# Reading a nanobody interface on an aldo/keto reductase

A glutamate sits on a helix of our target, an aldo/keto reductase from Sphingomonadaceae, with a lysine one turn away. A nanobody approaching this site must accommodate both charges. All structures and outcomes here are computed predictions, not measurements, and real binding may differ.

Target sequence: MRSRPLPRRSTSGLRHVDVAALYGRGLAECRAGKALSGRTDVMLSTKVGRLLISCASGAQDSGIYVDVPDVRVAFDYSYDGVMRSYEASLKRLGRAVDILYVHDIDASAHGDSTGADARIAELVDGGGWRALIELRAAGDVRAIGAGVNEVRACLRLLEVADPDLFLLAGRILCSTSRRRTTCCRAV

Starting nanobody: QVQLVESGGGLVQAGGSLRLSCAASGFTSSDYRAAWYRQAPGKEREWVAAIRIGSGYTRYADSVKGRFTISRDNAKNTVYLQMNSLKPEDTAVYYCNVLVLRGGQITGDYWGQGTQVTVSA

A model of the two together, with the target as the first chain:
Amino acid sequence: MRSRPLPRRSTSGLRHVDVAALYGRGLAECRAGKALSGRTDVMLSTKVGRLLISCASGAQDSGIYVDVPDVRVAFDYSYDGVMRSYEASLKRLGRAVDILYVHDIDASAHGDSTGADARIAELVDGGGWRALIELRAAGDVRAIGAGVNEVRACLRLLEVADPDLFLLAGRILCSTSRRRTTCCRAV
Amino acid sequence: QVQLVESGGGLVQAGGSLRLSCAASGFTSSDYRAAWYRQAPGKEREWVAAIRIGSGYTRYADSVKGRFTISRDNAKNTVYLQMNSLKPEDTAVYYCNVLVLRGGQITGDYWGQGTQVTVSA
């Protein structure tokens, strides 16, 4: 695979910042959104498929918004799960997202390759990937992919989906697609 | 001050229909996302449907696809949720949510107080 030159990272000249709902149980997204407010020179990515679910009060006014004091994390790669994850991330970030990655759809997160394959089936057959395609088609995001820790997950997803790019073990696997943007590793 | 007022909830038999309205006041924008969420007792609030006003693009949770339709009336600044073929599982408080965008920034995040929908078996 041939990769394009990586843009500079965020903060005073970097061009890509990557976060996730999981990081700091939402705090990383809140901080990134605040730091990047009004910046048009930075590509922002986050991840979907790992939901923060309120445990302390389901009736709290903001529900899944910033500063929920007691949250748990649950995997949900279905259409509804991806949309819930995306909607919540928008609110924490306070700004539009350029790239969405499916989070941790790999054996290390799901026990073994059988567990990972079941989650990939959930993503594809349960509509999560369709949600990402729709968001890209609508122009709500510019690119879609997966953030994983192993090459097998990338290869398996390529068999059943058409991702623009990957984050593999913190490293960006870039595509030379004529219509796709290659993005830098975050974190 | 922005206000969102939901209406149209009530009690209906399974298989029936209701139309929810979300009337917005206190802002005018050509680019915002309106969505319906619902929350059943003891359950987490869940996303149901959304429409992006600028593009007209609509999205639906799989549990309601084919039964619910989100739409808008630009002249009345009102978003609707037409709910057909209602099931007891649709029983919840339905909330309207509006995100106002400008230049890629969310400049407003507004919620209504909710309207109760009860579907009897």
């Amino acid at each position: 695979m041939r990769s394009r030159p990586l843009p500079r990272r965020s903060t005073s000249g970097l061009r890509h910042v990557d976060v996730a709902a999981l990081y700091g149980r939402g705090l990383a997204e809140c901080r990134a959104g605040k730091a990047l407010s009004g910046r048009t020179d930075v590509m922002l990515s986050t991840k979907v498929g790992r939901l923060l679910i309120s445990c302390a009060s389901g009736a709290q006014d903001s529900g899944i918004y910033v500063d929920v004091p007691d949250v748990r994390v649950a995997f949900d790669y279905s259409y509804d799960g991806v949309m819930r994850s995306y909607e919540a991330s928008l609110k924490r970030l306070g700004r539009a997202v350029d790239i969405l990655y499916v989070h941790d759809i790999d054996a290390s997160a799901h026990g073994d390759s059988t567990g990972a394959d079941a989650r990939i089936a959930e993503l594809v057959d349960g509509g999560g990937w369709r949600a990402l395609i729709e968001l890209r088609a609508a122009g709500d995001v510019r690119a879609i992919g997966a953030g994983v820790n192993e090459v097998r997950a990338c290869l398996r997803l390529l068999e059943v989906a058409d991702p623009d790019l990957f984050l593999l073990a913190g490293r960006i696997l870039c595509s030379t697609s004529r219509r796709r943007t290659t993005c830098c590793r975050a974190v | 001050q922005v206000q969102l007022v939901e209406s149209g909830g009530g009690l209906v038999q399974a298989g029936g229909s209701l139309r929810l309205s979300c009337a917005a006041s206190g802002f005018t924008s050509s680019d915002y996302r309106a969505a319906w969420y619902r929350q059943a007792p003891g359950k987490e609030r869940e996303w149901v449907a959304a429409i992006r006003i600028g593009s007209g693009y609509t999205r639906y949770a799989d549990s309601v696809k084919g039964r619910f339709t989100i739409s808008r009336d630009n002249a009345k600044n009102t978003v609707y949720l037409q709910m057909n073929s209602l099931k007891p599982e649709d029983t919840a408080v339905y909330y309207c949510n509006v995100l106002v965008l400008r230049g890629g920034q969310i400049t407003g995040d507004y919620w209504g107080q909710g309207t109760q929908v009860t579907v009897s078996a």

Numbering is sequential along each chain, rather than following an antibody scheme. The glutamate is target E87 and the lysine is K91. The nanobody's framework and CDR1 meet their helix, CDR2 reaches target D140, and CDR3 runs along the target loop from G94 to A96.

Every edit is in the binder, and each mutant is compared with the parent, the best design so far.

## R33N + G104T

Would R33N + G104T be preferred over the parent for engaging the target?

Result: No, the parent is predicted to bind far better. In the parent, CDR1's R33 forms a salt bridge with target E87, despite lying near the positive K91, and CDR3's G104 makes a backbone hydrogen bond with target A96. The mutant has no reliable pose. Asparagine lacks arginine's charge and reach, while threonine restricts the backbone more than glycine, so either could be responsible. Neither edit is kept.

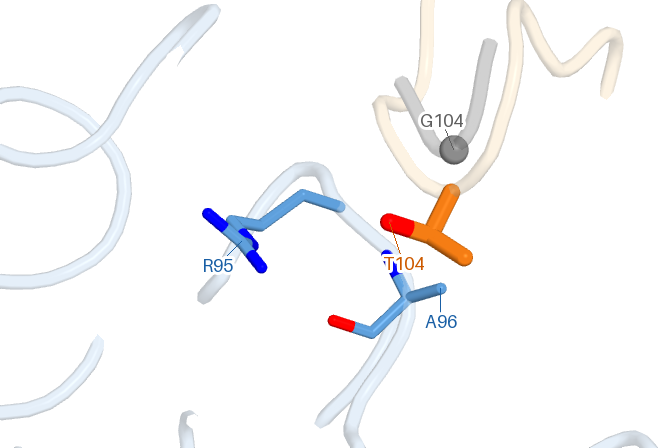
G104T, laid onto the parent's pose near target R95 and A96, with the old side chain gray, the new one orange and target residues blue. Here and below, any dashes link polar atoms that lie close in one sampled model; the text follows the consensus of the predictions, so the two can differ.

## L99E + D109V

Does L99E + D109V raise, lower or preserve binding?

Result: It lowers predicted binding. Both CDR3 residues originally meet target K91, L99 by packing and D109 through a salt bridge. The edits swap which position is acidic and which is hydrophobic, and the mutant cannot be placed with confidence. A negative charge nearby is apparently not enough, though the two edits cannot be separated. The parent stays.

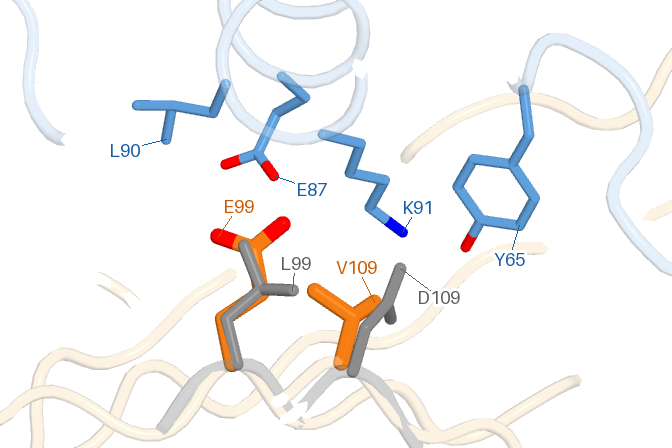
L99E + D109V, laid onto the parent's pose near target E87, L90 and K91.

## D109E

Relative to the parent, would D109E be expected to raise or lower binding?

Result: Lower it, most likely. Glutamate retains the charge that pairs binder D109 with target K91, yet no dependable pose emerges. The extra methylene may misplace the carboxylate, suggesting that length matters here. Aspartate stays.

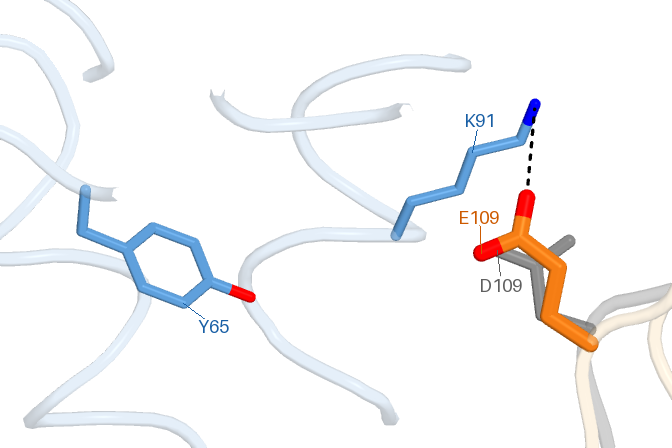
D109E beside target Y65 and K91.

## D109S

Is D109S deleterious to binding?

Result: Yes, it is predicted to be severely deleterious. Serine is short and polar but cannot form the salt bridge to target K91, and the pose is again uncertain. Taken with the glutamate mutant, this suggests that position 109 needs both aspartate's charge and its geometry. The edit is dropped.

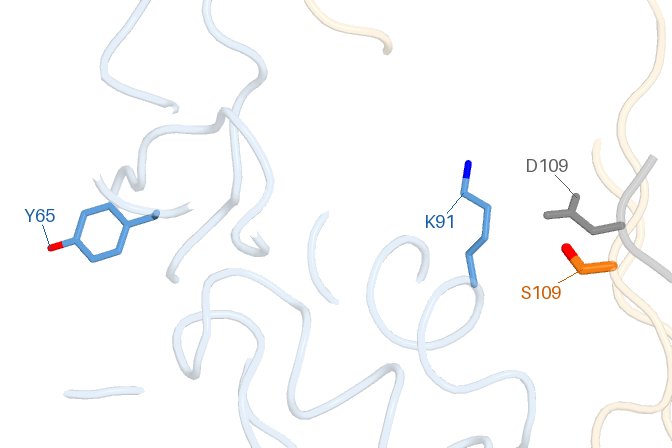
D109S beside target Y65 and K91.

## G104P

Is binding preserved in the G104P mutant?

Result: Preserved and improved, according to the prediction. Proline keeps glycine's backbone hydrogen bond with target A96 and adds packing against T40 and R95. Next door, binder Q105 gives up its packing on target S37 and gains a hydrogen bond to the G94 backbone. The ring plausibly fills empty space while steadying CDR3. This mutant becomes the parent.

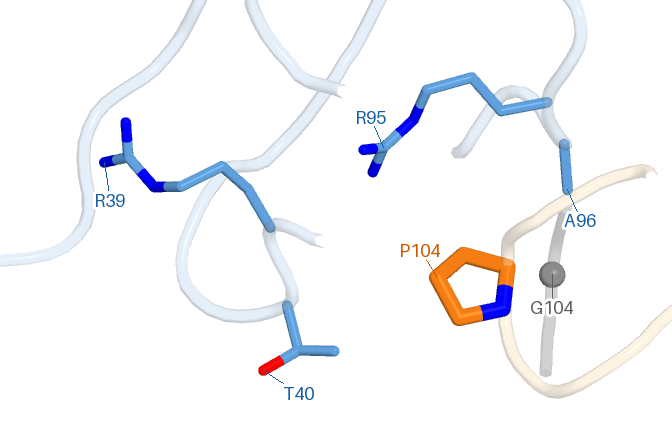
G104P among target R39, T40, R95 and A96.

## Q105I

Is Q105I harmful or helpful?

Result: Very harmful, by prediction. In the parent, CDR3's Q105 hydrogen-bonds to the backbone of target G38 and G94. Isoleucine rests against G38 and R95, but its side chain cannot make hydrogen bonds. Exposed backbone seems to want a polar partner here more than a greasy cover. Glutamine is retained.

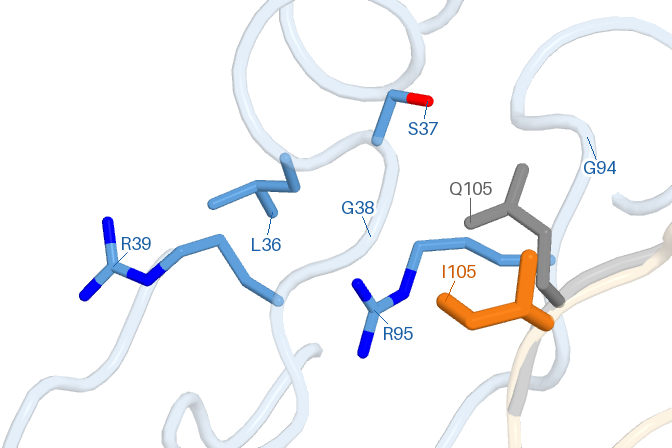
Q105I among target S37, G38, G94 and R95.

## P104R + Q105I

Would P104R + Q105I be preferred over the parent?

Result: No, the parent is expected to bind better. Arginine loses proline's packing on target T40 and R95 but keeps the A96 backbone bond, packs against A96 and forms a salt bridge with D98, close to the like-charged R142. Binder L99 and D109 also gain packing on target K91. Isoleucine again forfeits the hydrogen bonds of Q105. The setback is smaller than with Q105I alone, so arginine may partly compensate. The pair is not kept.

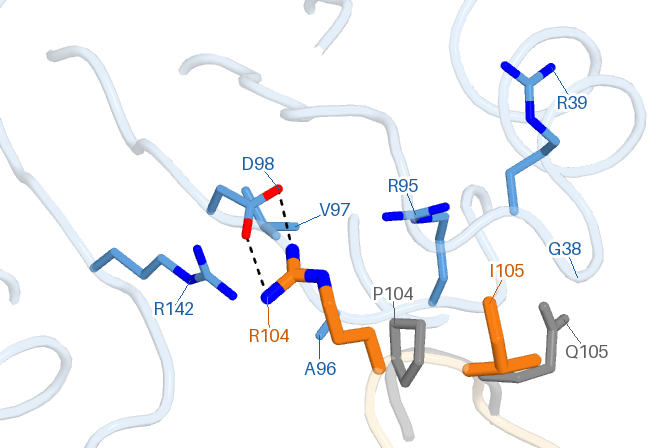
P104R + Q105I near target G38, R95, A96, D98 and R142.

## R52Y

Does R52Y raise, lower or preserve binding?

Result: It lowers predicted binding. CDR2's R52 forms a salt bridge with target D140, whereas tyrosine packs against Y86 and D140 and hydrogen-bonds to E87. Elsewhere, binder R59 and Q105 gain contacts with target E134 and S37 respectively, while binder E44 loses a hydrogen bond to the target S54 backbone. The new contacts apparently fail to repay the lost charge pair, and R52 stays.

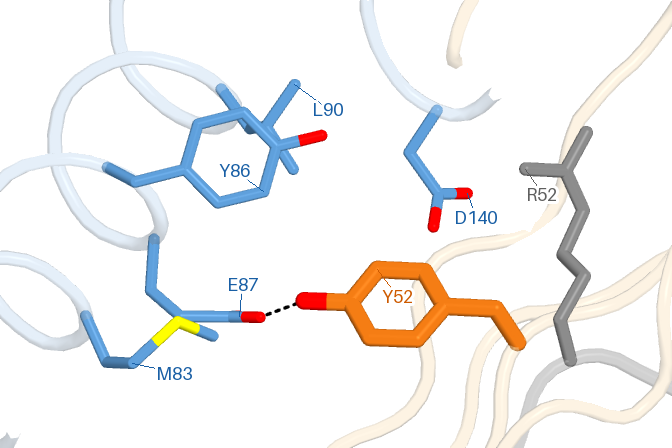
R52Y among target M83, Y86, E87 and D140.

## P104T + Q105T

Would P104T + Q105T be expected to raise or lower binding?

Result: Lower it, most likely. T104 keeps the backbone bond with target A96 but loses proline's packing on T40 and R95. T105 still hydrogen-bonds to the target G38 backbone but no longer to G94, perhaps because it is shorter than glutamine. Either loss could matter, and the parent is unchanged.

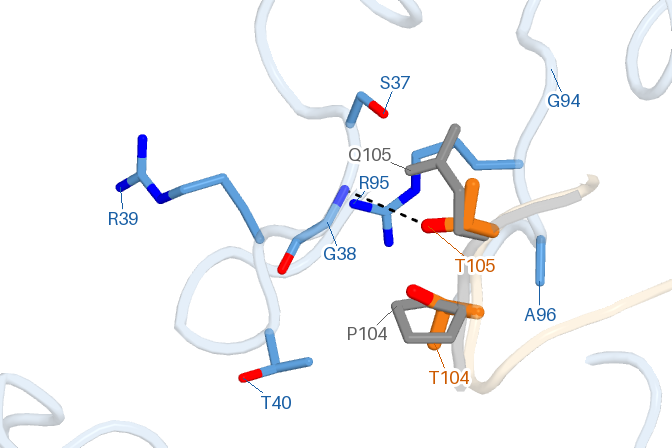
P104T + Q105T near target G38, T40, G94, R95 and A96.

## L101F + P104R

Is L101F + P104R deleterious to binding?

Result: No, it is predicted to be strongly advantageous. CDR3's L101 has no steady target contact, and F101 only grazes A96. R104 trades proline's packing on target T40 and R95 for packing on A96, a hydrogen bond to the V97 backbone and a salt bridge with D98. It retains the A96 backbone bond, and the nearby target R142 seems tolerable. Binder R33 also gains packing on target E87.

This time Q105 is intact. The contacts point toward arginine, but phenylalanine may help shape the loop, and neither edit is tested alone. Both go into the new parent.

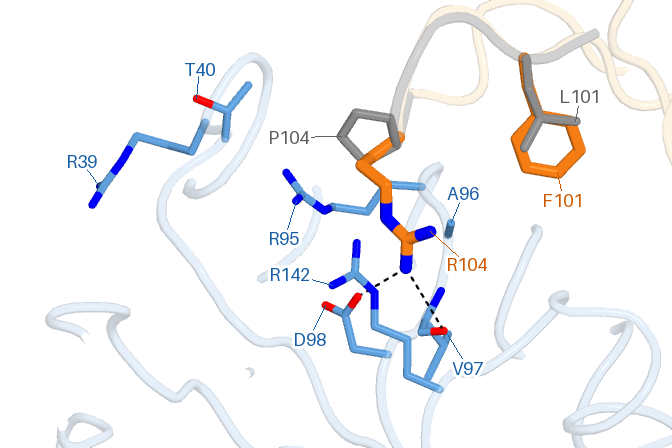
L101F + P104R near target R95, A96, V97, D98 and R142.

## I106F

Is binding preserved in the I106F mutant?

Result: No, predicted binding is reduced. Like CDR3's I106, phenylalanine packs against target L90, G94 and R95, but the backbone hydrogen bond with G94 disappears. So do binder Q105's bond to G94 and the packing of binder L99 and R33 on target L90 and E87 respectively. The larger ring probably nudges the loop out of place. Isoleucine stays.

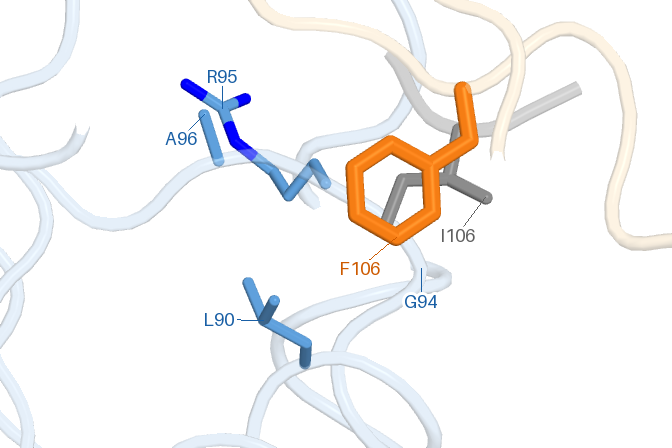
I106F against target L90, G94 and R95.

## R33Y + R59K

Is R33Y + R59K harmful or helpful?

Result: Very harmful, the prediction suggests. Y33 still packs against target E87 but replaces the salt bridge with a hydrogen bond. In CDR2, K59 reproduces arginine's packing on target M83 and L135 and its salt bridge with D140. Binder Q105 gains packing on target S37. The lost charge at 33 is the likelier cause, even though repulsion from target K91 goes with it, but lysine cannot be cleared. Both arginines remain.

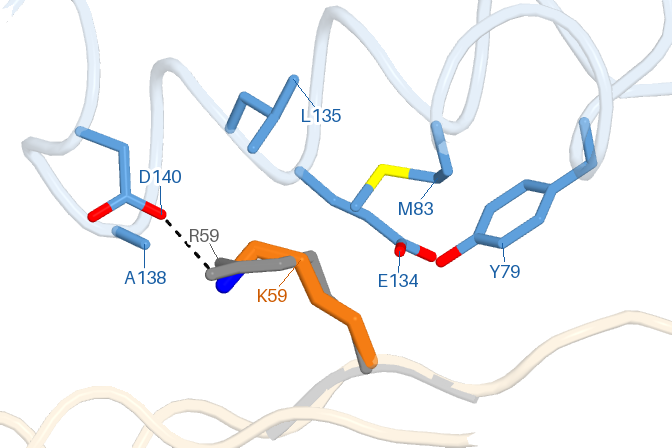
R59K among target M83, L135, A138 and D140.

## F101I + I106N

Would F101I + I106N be preferred over the parent?

Result: No, the parent is expected to bind far better. The mutant yields no trustworthy pose. F101 has only a glancing contact with target A96 to lose, whereas I106 lies against target L90, G94 and R95. Polar asparagine probably suits that patch poorly, although an effect of position 101 on loop shape remains possible. Neither edit carries forward.

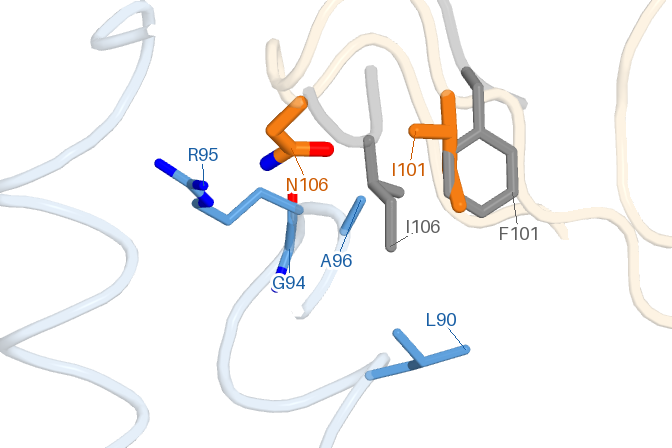
F101I + I106N near target L90, G94, R95 and A96.

## L99Y

Does L99Y raise, lower or preserve binding?

Result: It lowers predicted binding. Tyrosine keeps leucine's packing on target L90, adds packing on K91 and hydrogen-bonds to the E87 backbone. Binder E44 also gains packing on target I53. However, binder N97 loses its hydrogen bond to K91, and binder R33 no longer lies near that lysine. The ring may disturb the arrangement around K91, so leucine is kept.

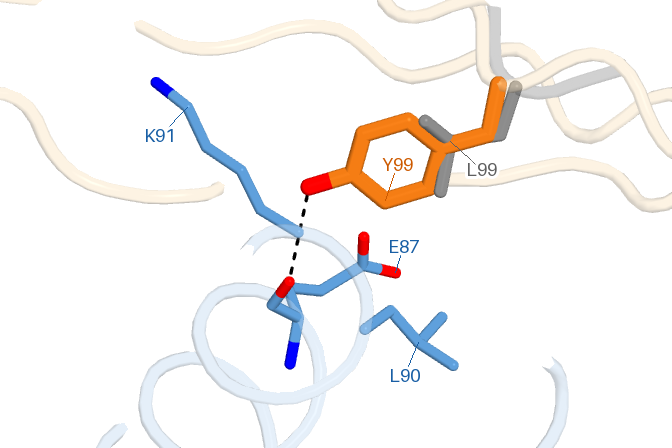
L99Y beside target E87, L90 and K91.

## R33N + S55D

Would R33N + S55D be expected to raise or lower binding?

Result: Lower it, most likely by a wide margin. Asparagine cannot sustain R33's salt bridge with target E87, and the pose becomes unreliable. CDR2's S55 has no steady target contact, so suspicion falls on position 33, although the added negative charge could contribute. The parent stands.

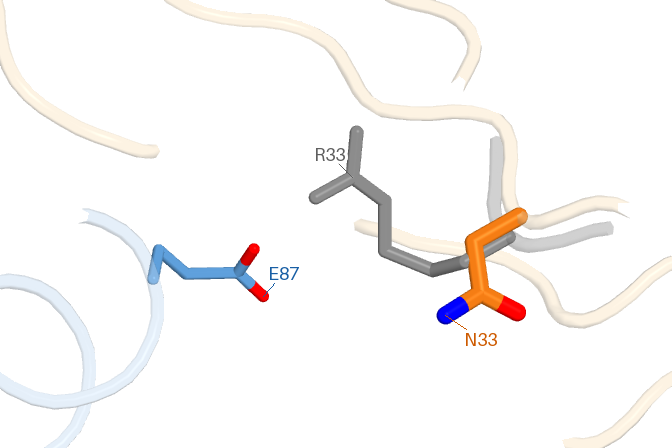
R33N beside target E87.

## What this target wants from a binder

The best design overall is the starting nanobody with L101F + G104R, reached by way of proline at 104. It is predicted to bind far better than the start, with a confidently modelled interface.

Final nanobody: QVQLVESGGGLVQAGGSLRLSCAASGFTSSDYRAAWYRQAPGKEREWVAAIRIGSGYTRYADSVKGRFTISRDNAKNTVYLQMNSLKPEDTAVYYCNVLVFRGRQITGDYWGQGTQVTVSA

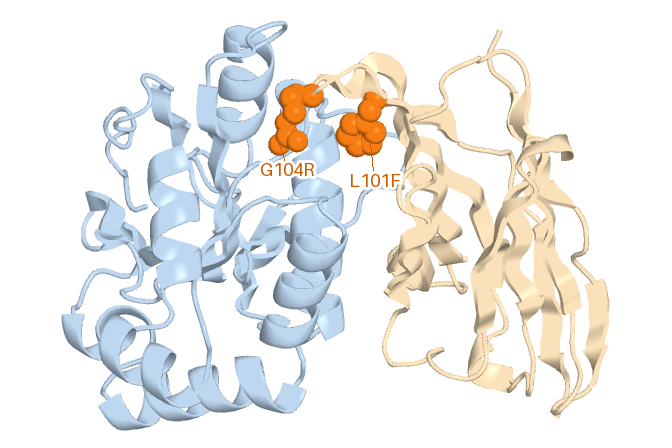
The final complex, with the target pale blue, the binder pale orange and side chains that differ from the start as orange spheres.

The predictions favor precisely placed charges: binder R33 against target E87, R52 against D140, and D109 against K91, where even glutamate falls short. Every mutant lacking R33 fares far worse, though each carries a second edit.

In CDR3, they favor a long, positive arginine at 104 reaching target D98, accompanied by F101. Position 105 suits glutamine, whose amide can bridge the target backbone at G38 and G94. Positions 99 and 106 suit leucine and isoleucine, aliphatic side chains that fit against target L90.

The modelled interface also rests on binder R59 against target M83, L135 and D140, framework W47 against Y79, M83 and E87, and hydrogen bonds from Y37 to E87 and from N97 to K91. None of these is tested alone.

The predictions argue against neutralizing the salt bridges at 33, 52 and 109, making 105 hydrophobic, or putting aromatic rings at 99 and 106. On this surface, extra contacts seem to count for little when they cost a well-placed polar interaction.